Scientist: The target is a winged helix-turn-helix domain-containing protein from Enterococcus faecium.

Target sequence: MQGLVSKKQSGRPSRLTDEQEAELVQIVAYHTPEEVGFKSRANWTLAIVCDLILREWSYGYTQKGVADLLHRLGLS

Starting binder: MRAVLEDIYRRVKRLDRGAIIRVRLSPDGEQVTVKVWARSRRSGAPVFLAIVVLEVGGSPREIERRVRRFIEIARYQLRRLRRAEQ

Backbone model:
Amino acid sequence: MQGLVSKKQSGRPSRLTDEQEAELVQIVAYHTPEEVGFKSRANWTLAIVCDLILREWSYGYTQKGVADLLHRLGLS
Amino acid sequence: MRAVLEDIYRRVKRLDRGAIIRVRLSPDGEQVTVKVWARSRRSGAPVFLAIVVLEVGGSPREIERRVRRFIEIARYQLRRLRRAEQ
């Protein structure tokens, strides 16, 4: 059963803006997790990207949400 | 850490005098995050170049390694931006 899509008013974003998505793409493409403060982590995982997004921009993405985001942005 | 940030500022401004530098200390005081943008010549909008996270109290050798990498990435992204603007 397809659920109703929530209609959200603009003004208070609940997800990354276009500029923040571009920043995320650059970070994931050109930096390791260790380089950006995730000690002893050499490779990006969905969990680490979730933590990065929360730390940098205060959005609580799920791992599925991150997977969908990265797929849309051409990184998966 | 102040001398490190001054060195970063100088090296970034040598790449692009109009570069935007933001510095953030982590809530626990253990990490400093530095981000850099350049402005698009076409739109004036900030374009993200690079990030580095430095440990407060980290060894000078490790800090220099991270700063050098950060500047290399910033330079690469800046050149990519300027080429796209021609």

All structures and binding changes here are computed predictions, not measurements.

Would you expect the binder edit L49→A, in strand 3, to loosen its hold on the target?

Colleague: Yes, the predicted hold loosens, so the starting design remains the incumbent. L49's backbone hydrogen bond to target Q26 disappears, as does binder Q31's to target G37, though helix 2 gains contacts. Alanine has the same backbone groups, so the effect is probably indirect.

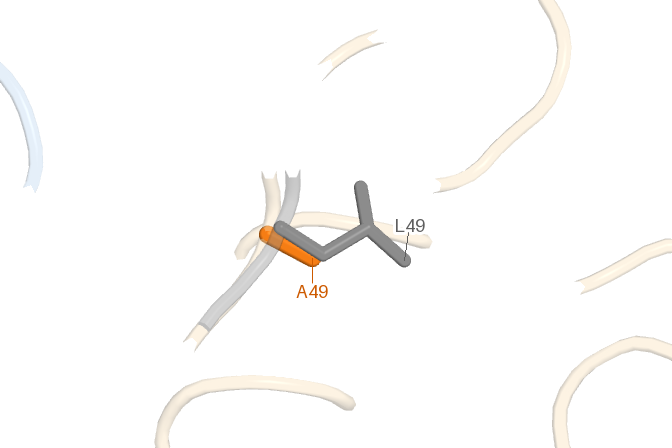
L49→A, with no target residue near enough to draw; close-ups show old side chains gray, new ones orange and target residues blue. In every panel, a dashed line is a polar contact in that particular model; the discussion ignores those that don't recur across predictions.

Scientist: Does the R65→I mutant, in helix 2, lose or gain affinity relative to the incumbent?

Colleague: Neither, by prediction, so R65 stays. The arginine only grazes target E34, and isoleucine finds no lasting partner. Binder L49's bond to target Q26 vanishes here too, without apparent cost.

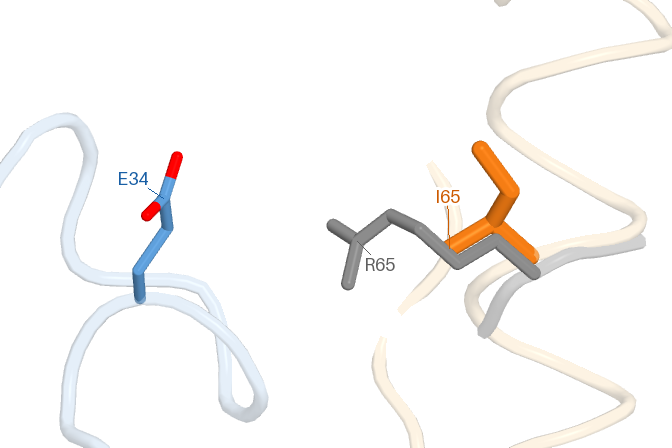
R65→I beside target E34.

Scientist: Is binding lower or higher after E55→P, in strand 3?

Colleague: Predicted binding is lower, so E55 stays. It merely brushes target K39, but with proline, binder R66 loses its salt bridge to target E34 and its bond to target E35's backbone. Proline lacks an amide hydrogen and restricts the backbone, so it may distort the strand.

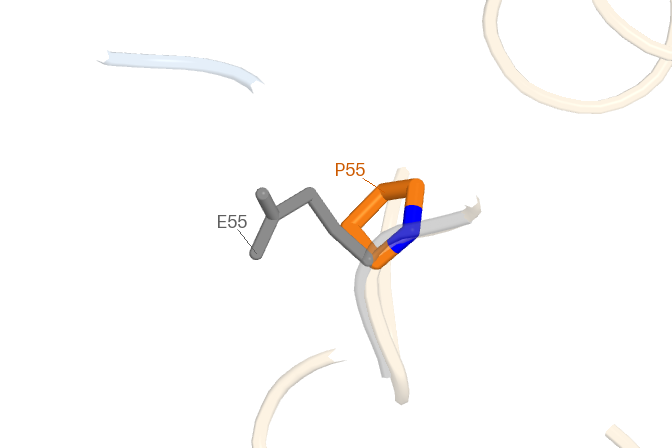
E55→P, with the old binder laid onto the new pose and no target residue near enough to draw.

Scientist: Would you expect I73→K, in helix 2, to loosen the hold?

Colleague: No, the modelled hold tightens, and this mutant becomes the incumbent. Isoleucine rests against target Y30 and H31. Lysine still lies against H31, while adding a hydrogen bond to Y30's backbone and a salt bridge to target E35. A long nonpolar stem with a charged tip seems to suit this spot, where aromatic rings meet an acid. Binder I51 also gains a backbone bond to target H31, though binder Q31 and L49 lose their hydrogen bonds.

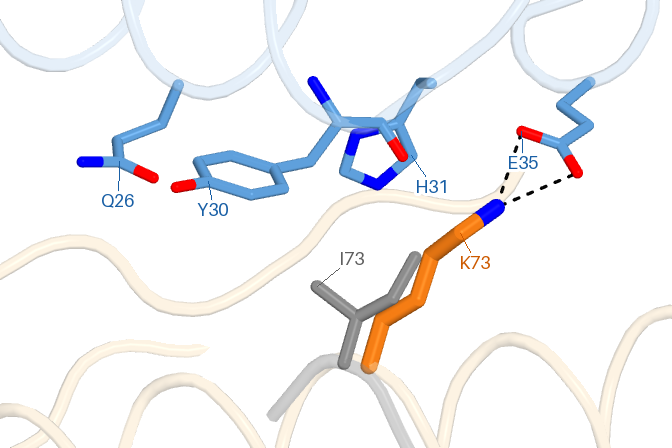
I73→K with target Q26, Y30, H31 and E35.

Scientist: Does R66→K, in the same helix, lose or gain affinity?

Colleague: It gains predicted affinity and is carried forward. Lysine keeps arginine's hydrogen bond to target E34's backbone, gives up the salt bridge and settles against target E35. Binder R65 now bridges to E34, K73 leans on target Y30, and Q31 regains its bond to target G37. The charge is unchanged, so removing arginine's broad head may let the neighbors fit better.

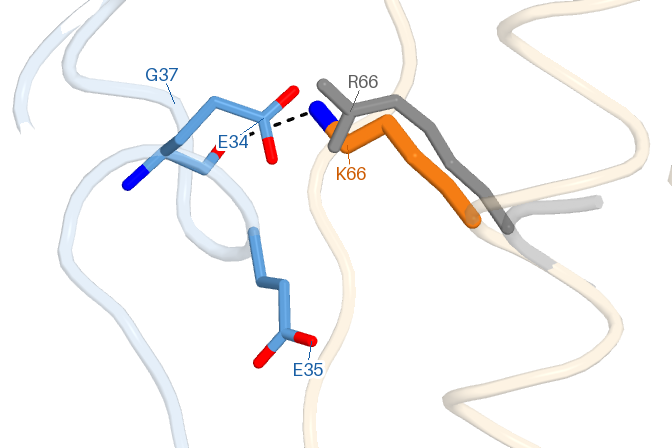
R66→K with target E34, E35 and G37.

Scientist: Is binding lower or higher after I20→R, in strand 1?

Colleague: Essentially the same in the prediction, so I20 stays. Neither side chain engages the target consistently. Binder R22 picks up a salt bridge to target E56, without evident benefit.

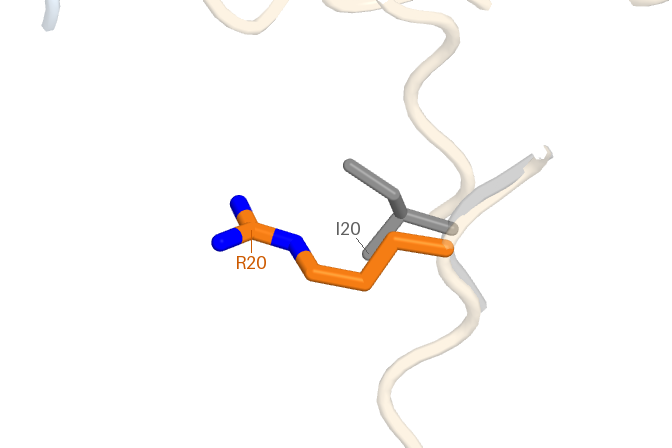
I20→R, with no target residue near enough to draw.

Scientist: Would you expect I51→V, in strand 3, to loosen the hold?

Colleague: No, the computed hold is unchanged, and the incumbent stands. Isoleucine nestles against target I27, H31 and V36. Valine, one carbon smaller, loses V36 but keeps the other two and the backbone bond to H31, which apparently suffices.

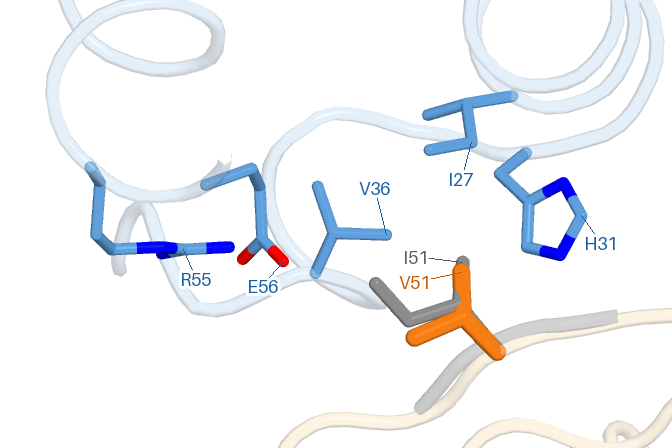
I51→V with target I27, H31, V36, R55 and E56.

Scientist: Does K66→F lose or gain affinity?

Colleague: Neither is predicted, so K66 stays. Phenylalanine lies against target E34, replacing lysine's hydrogen bond there and its contact with target E35. Binder R65's salt bridge also goes. A positive charge at 66 therefore looks optional.

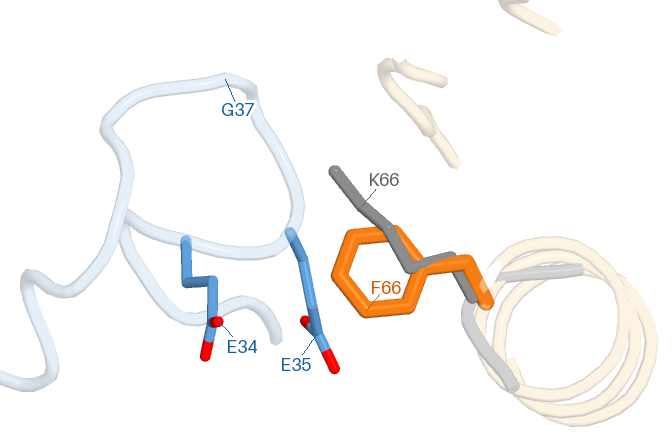
K66→F with target E34, E35 and G37.

Scientist: Is binding lower or higher after I51→M?

Colleague: Higher, as modelled, making this the incumbent. Methionine keeps the backbone bond to target H31 and sits against target I27 and V36, though no longer against H31 itself. No new contact explains the gain; perhaps its flexible, unbranched chain fits that hydrophobic patch more comfortably.

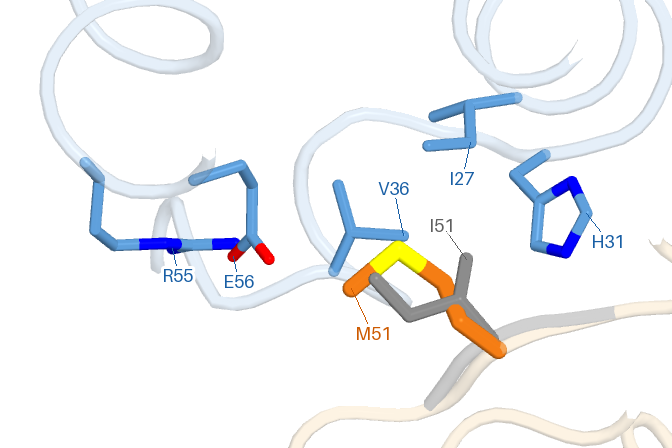
I51→M with target I27, H31, V36, R55 and E56.

Scientist: Would you expect W37→R, in strand 2, to loosen the hold?

Colleague: No, the predicted hold is unchanged, so W37 stays. Tryptophan hardly reaches target E23, whereas arginine forms a salt bridge with it. Binder K35 already pairs with that acid, so a second partner may add little.

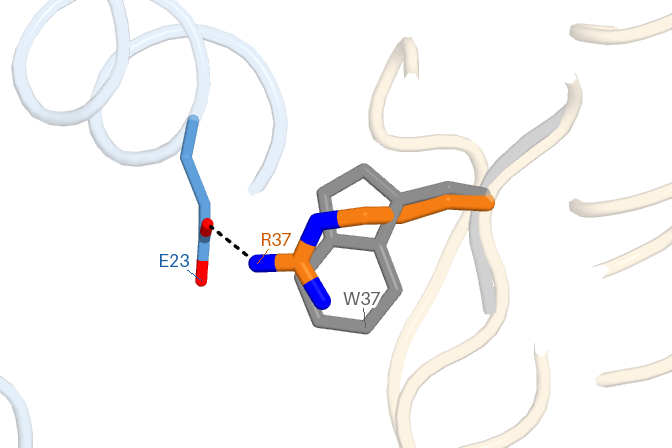
W37→R beside target E23.

Scientist: Does M51→L lose or gain affinity?

Colleague: It loses predicted affinity, so methionine stays. Leucine retains the backbone bond to target H31 and the contact with target V36, but misses target I27. Isoleucine, valine and methionine all reach I27, suggesting that shape matters here as well as hydrophobicity.

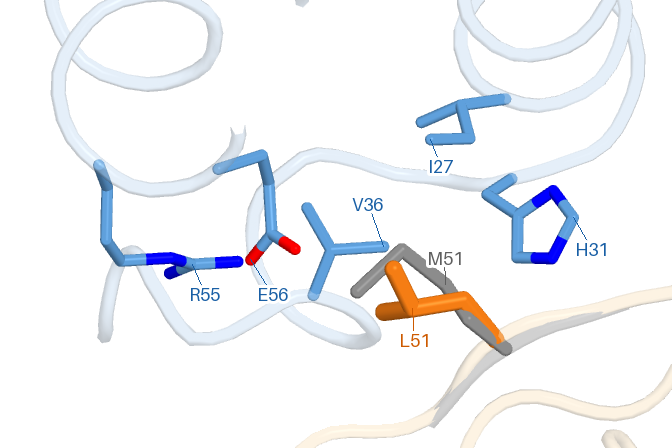
M51→L with target I27, H31, V36, R55 and E56.

Scientist: Is binding lower or higher after K35→E, in strand 2?

Colleague: Far lower in the prediction, and the edit is dropped. Binder K35 lies against target E23 and forms salt bridges with both E23 and E56. Glutamate removes those bridges and puts a negative charge beside the two acids. Turning attraction into repulsion probably explains the large loss, which a new contact between binder W37 and E23 doesn't offset.

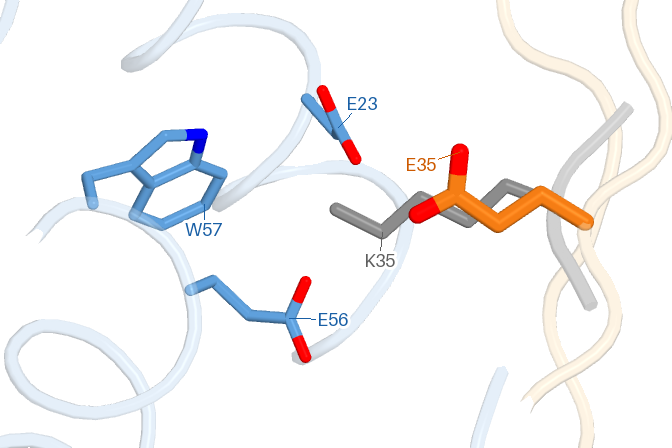
K35→E with target E23, E56 and W57.

Scientist: Would you expect Q31→E, also in strand 2, to loosen the hold?

Colleague: No, the computed hold is unchanged, and Q31 stays. Glutamine hydrogen-bonds to target G37's backbone, while glutamate only skims that residue. The bond seems dispensable.

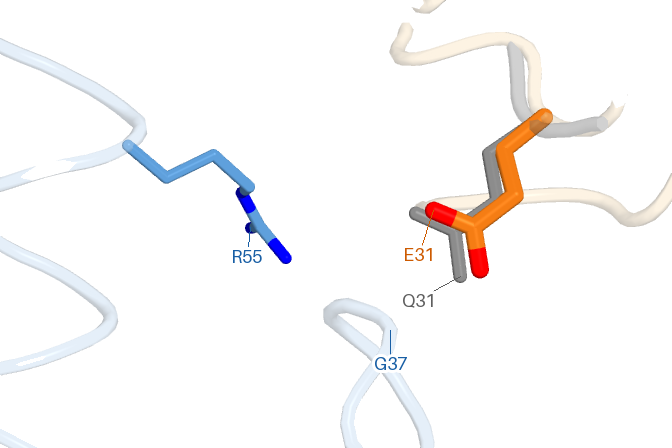
Q31→E with target G37 and R55.

Scientist: Does R80→I, in helix 2, lose or gain affinity?

Colleague: Neither, by prediction, so R80 stays. Its hydrogen bond to target Y30 is lost, and isoleucine offers no replacement. Binder K73, Y76 and Q77 still surround that tyrosine, which may be enough.

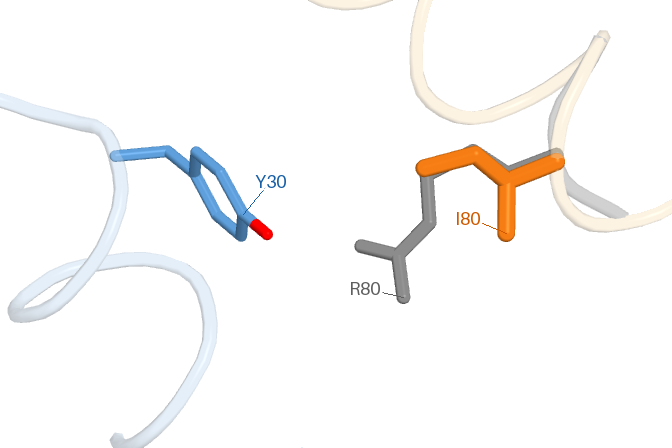
R80→I beside target Y30.

Scientist: Is binding lower or higher after V53→N, in strand 3?

Colleague: Modelled binding is lower, so valine stays. Both residues form a backbone-to-backbone bond with target E35 and touch target V36 and G37. Only binder Q31's bond to G37 goes, and Q31→E suggests that matters little, so the contacts don't explain the loss. Asparagine may be too polar beside V36, and it generally favors strands less than valine does.

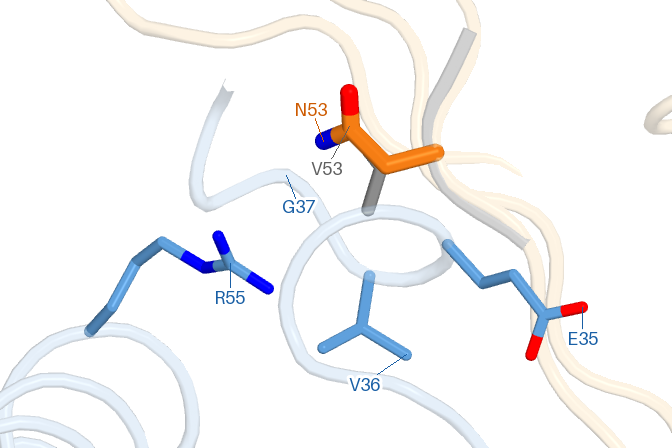
V53→N with target E35, V36, G37 and R55.

Scientist: Would you expect E62→K, in helix 2, to loosen the hold?

Colleague: No, the predicted hold is unchanged, so E62 stays. Lysine turns a like-charge encounter with target E34 into a salt bridge, but binder R65 loses its own bridge to E34. The acid may simply be swapping partners.

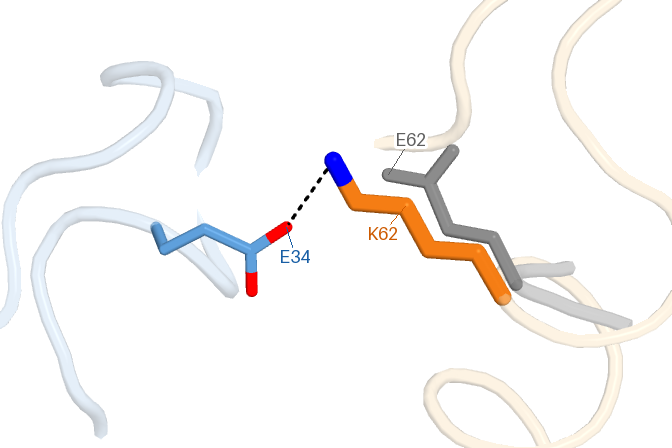
E62→K beside target E34.

Scientist: With M51 now in place, does K66→F lose or gain affinity?

Colleague: Neither is predicted, and K66 remains. In this incumbent, lysine makes both a salt bridge and a hydrogen bond to target E34, and touches target E35. Phenylalanine just rests against E34, yet that surface contact may compensate.

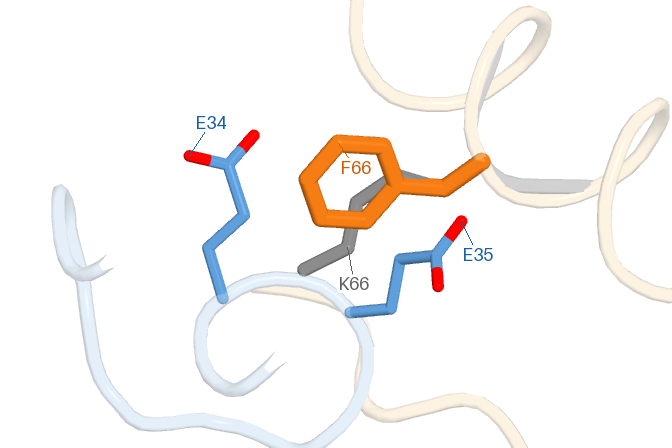
K66→F with target E34 and E35.

Scientist: Is binding lower or higher after R69→A, in helix 2?

Colleague: Essentially the same, as computed, so R69 stays. Its salt bridge to target E35 dwindles to a glancing contact with alanine. Binder K73 also pairs with that acid, possibly making R69 redundant.

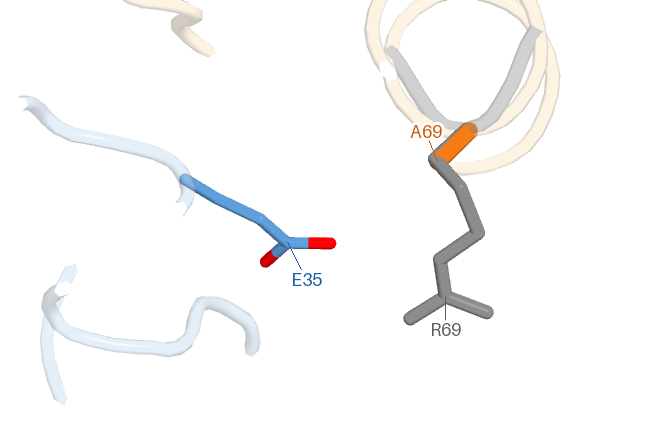
R69→A beside target E35.

Scientist: Which design is best overall?

Colleague: The one carrying I73→K, R66→K and I51→M. It is predicted to bind far better than the starting design, with a confidently modelled interface.

Final binder: MRAVLEDIYRRVKRLDRGAIIRVRLSPDGEQVTVKVWARSRRSGAPVFLAMVVLEVGGSPREIERKVRRFIEKARYQLRRLRRAEQ

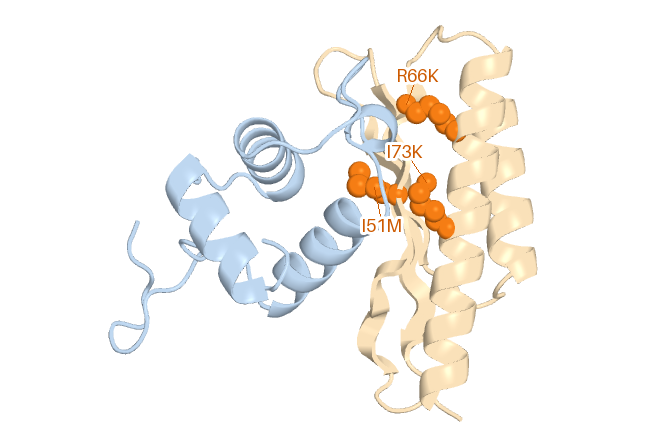
The final complex, with the target pale blue, the binder pale orange and side chains that differ from the start as orange spheres.

Scientist: What does this target want from a binder?

Colleague: The predictions favor a positive side chain at binder 35, between target E23 and E56. Along strand 3, they favor hydrophobic residues: methionine at 51, reaching target I27 and V36, and valine at 53, with backbone bonds to target H31 and E35. Binder F48 also covers target E23, Q26 and I27, though no mutant tests it.

In helix 2, they favor lysine at 73, spanning target Y30, H31 and E35, beside the untested Y76 and Q77. At 66, lysine is preferred to arginine, and phenylalanine does about as well as lysine. Extra salt bridges from binder 37 or 62 bring no predicted gain, and the polar contacts from 31, 69 and 80 each look expendable.

Above all, the predictions argue against an acid at binder 35. They also disfavor alanine at 49, leucine at 51, asparagine at 53 and proline at 55, all in strand 3.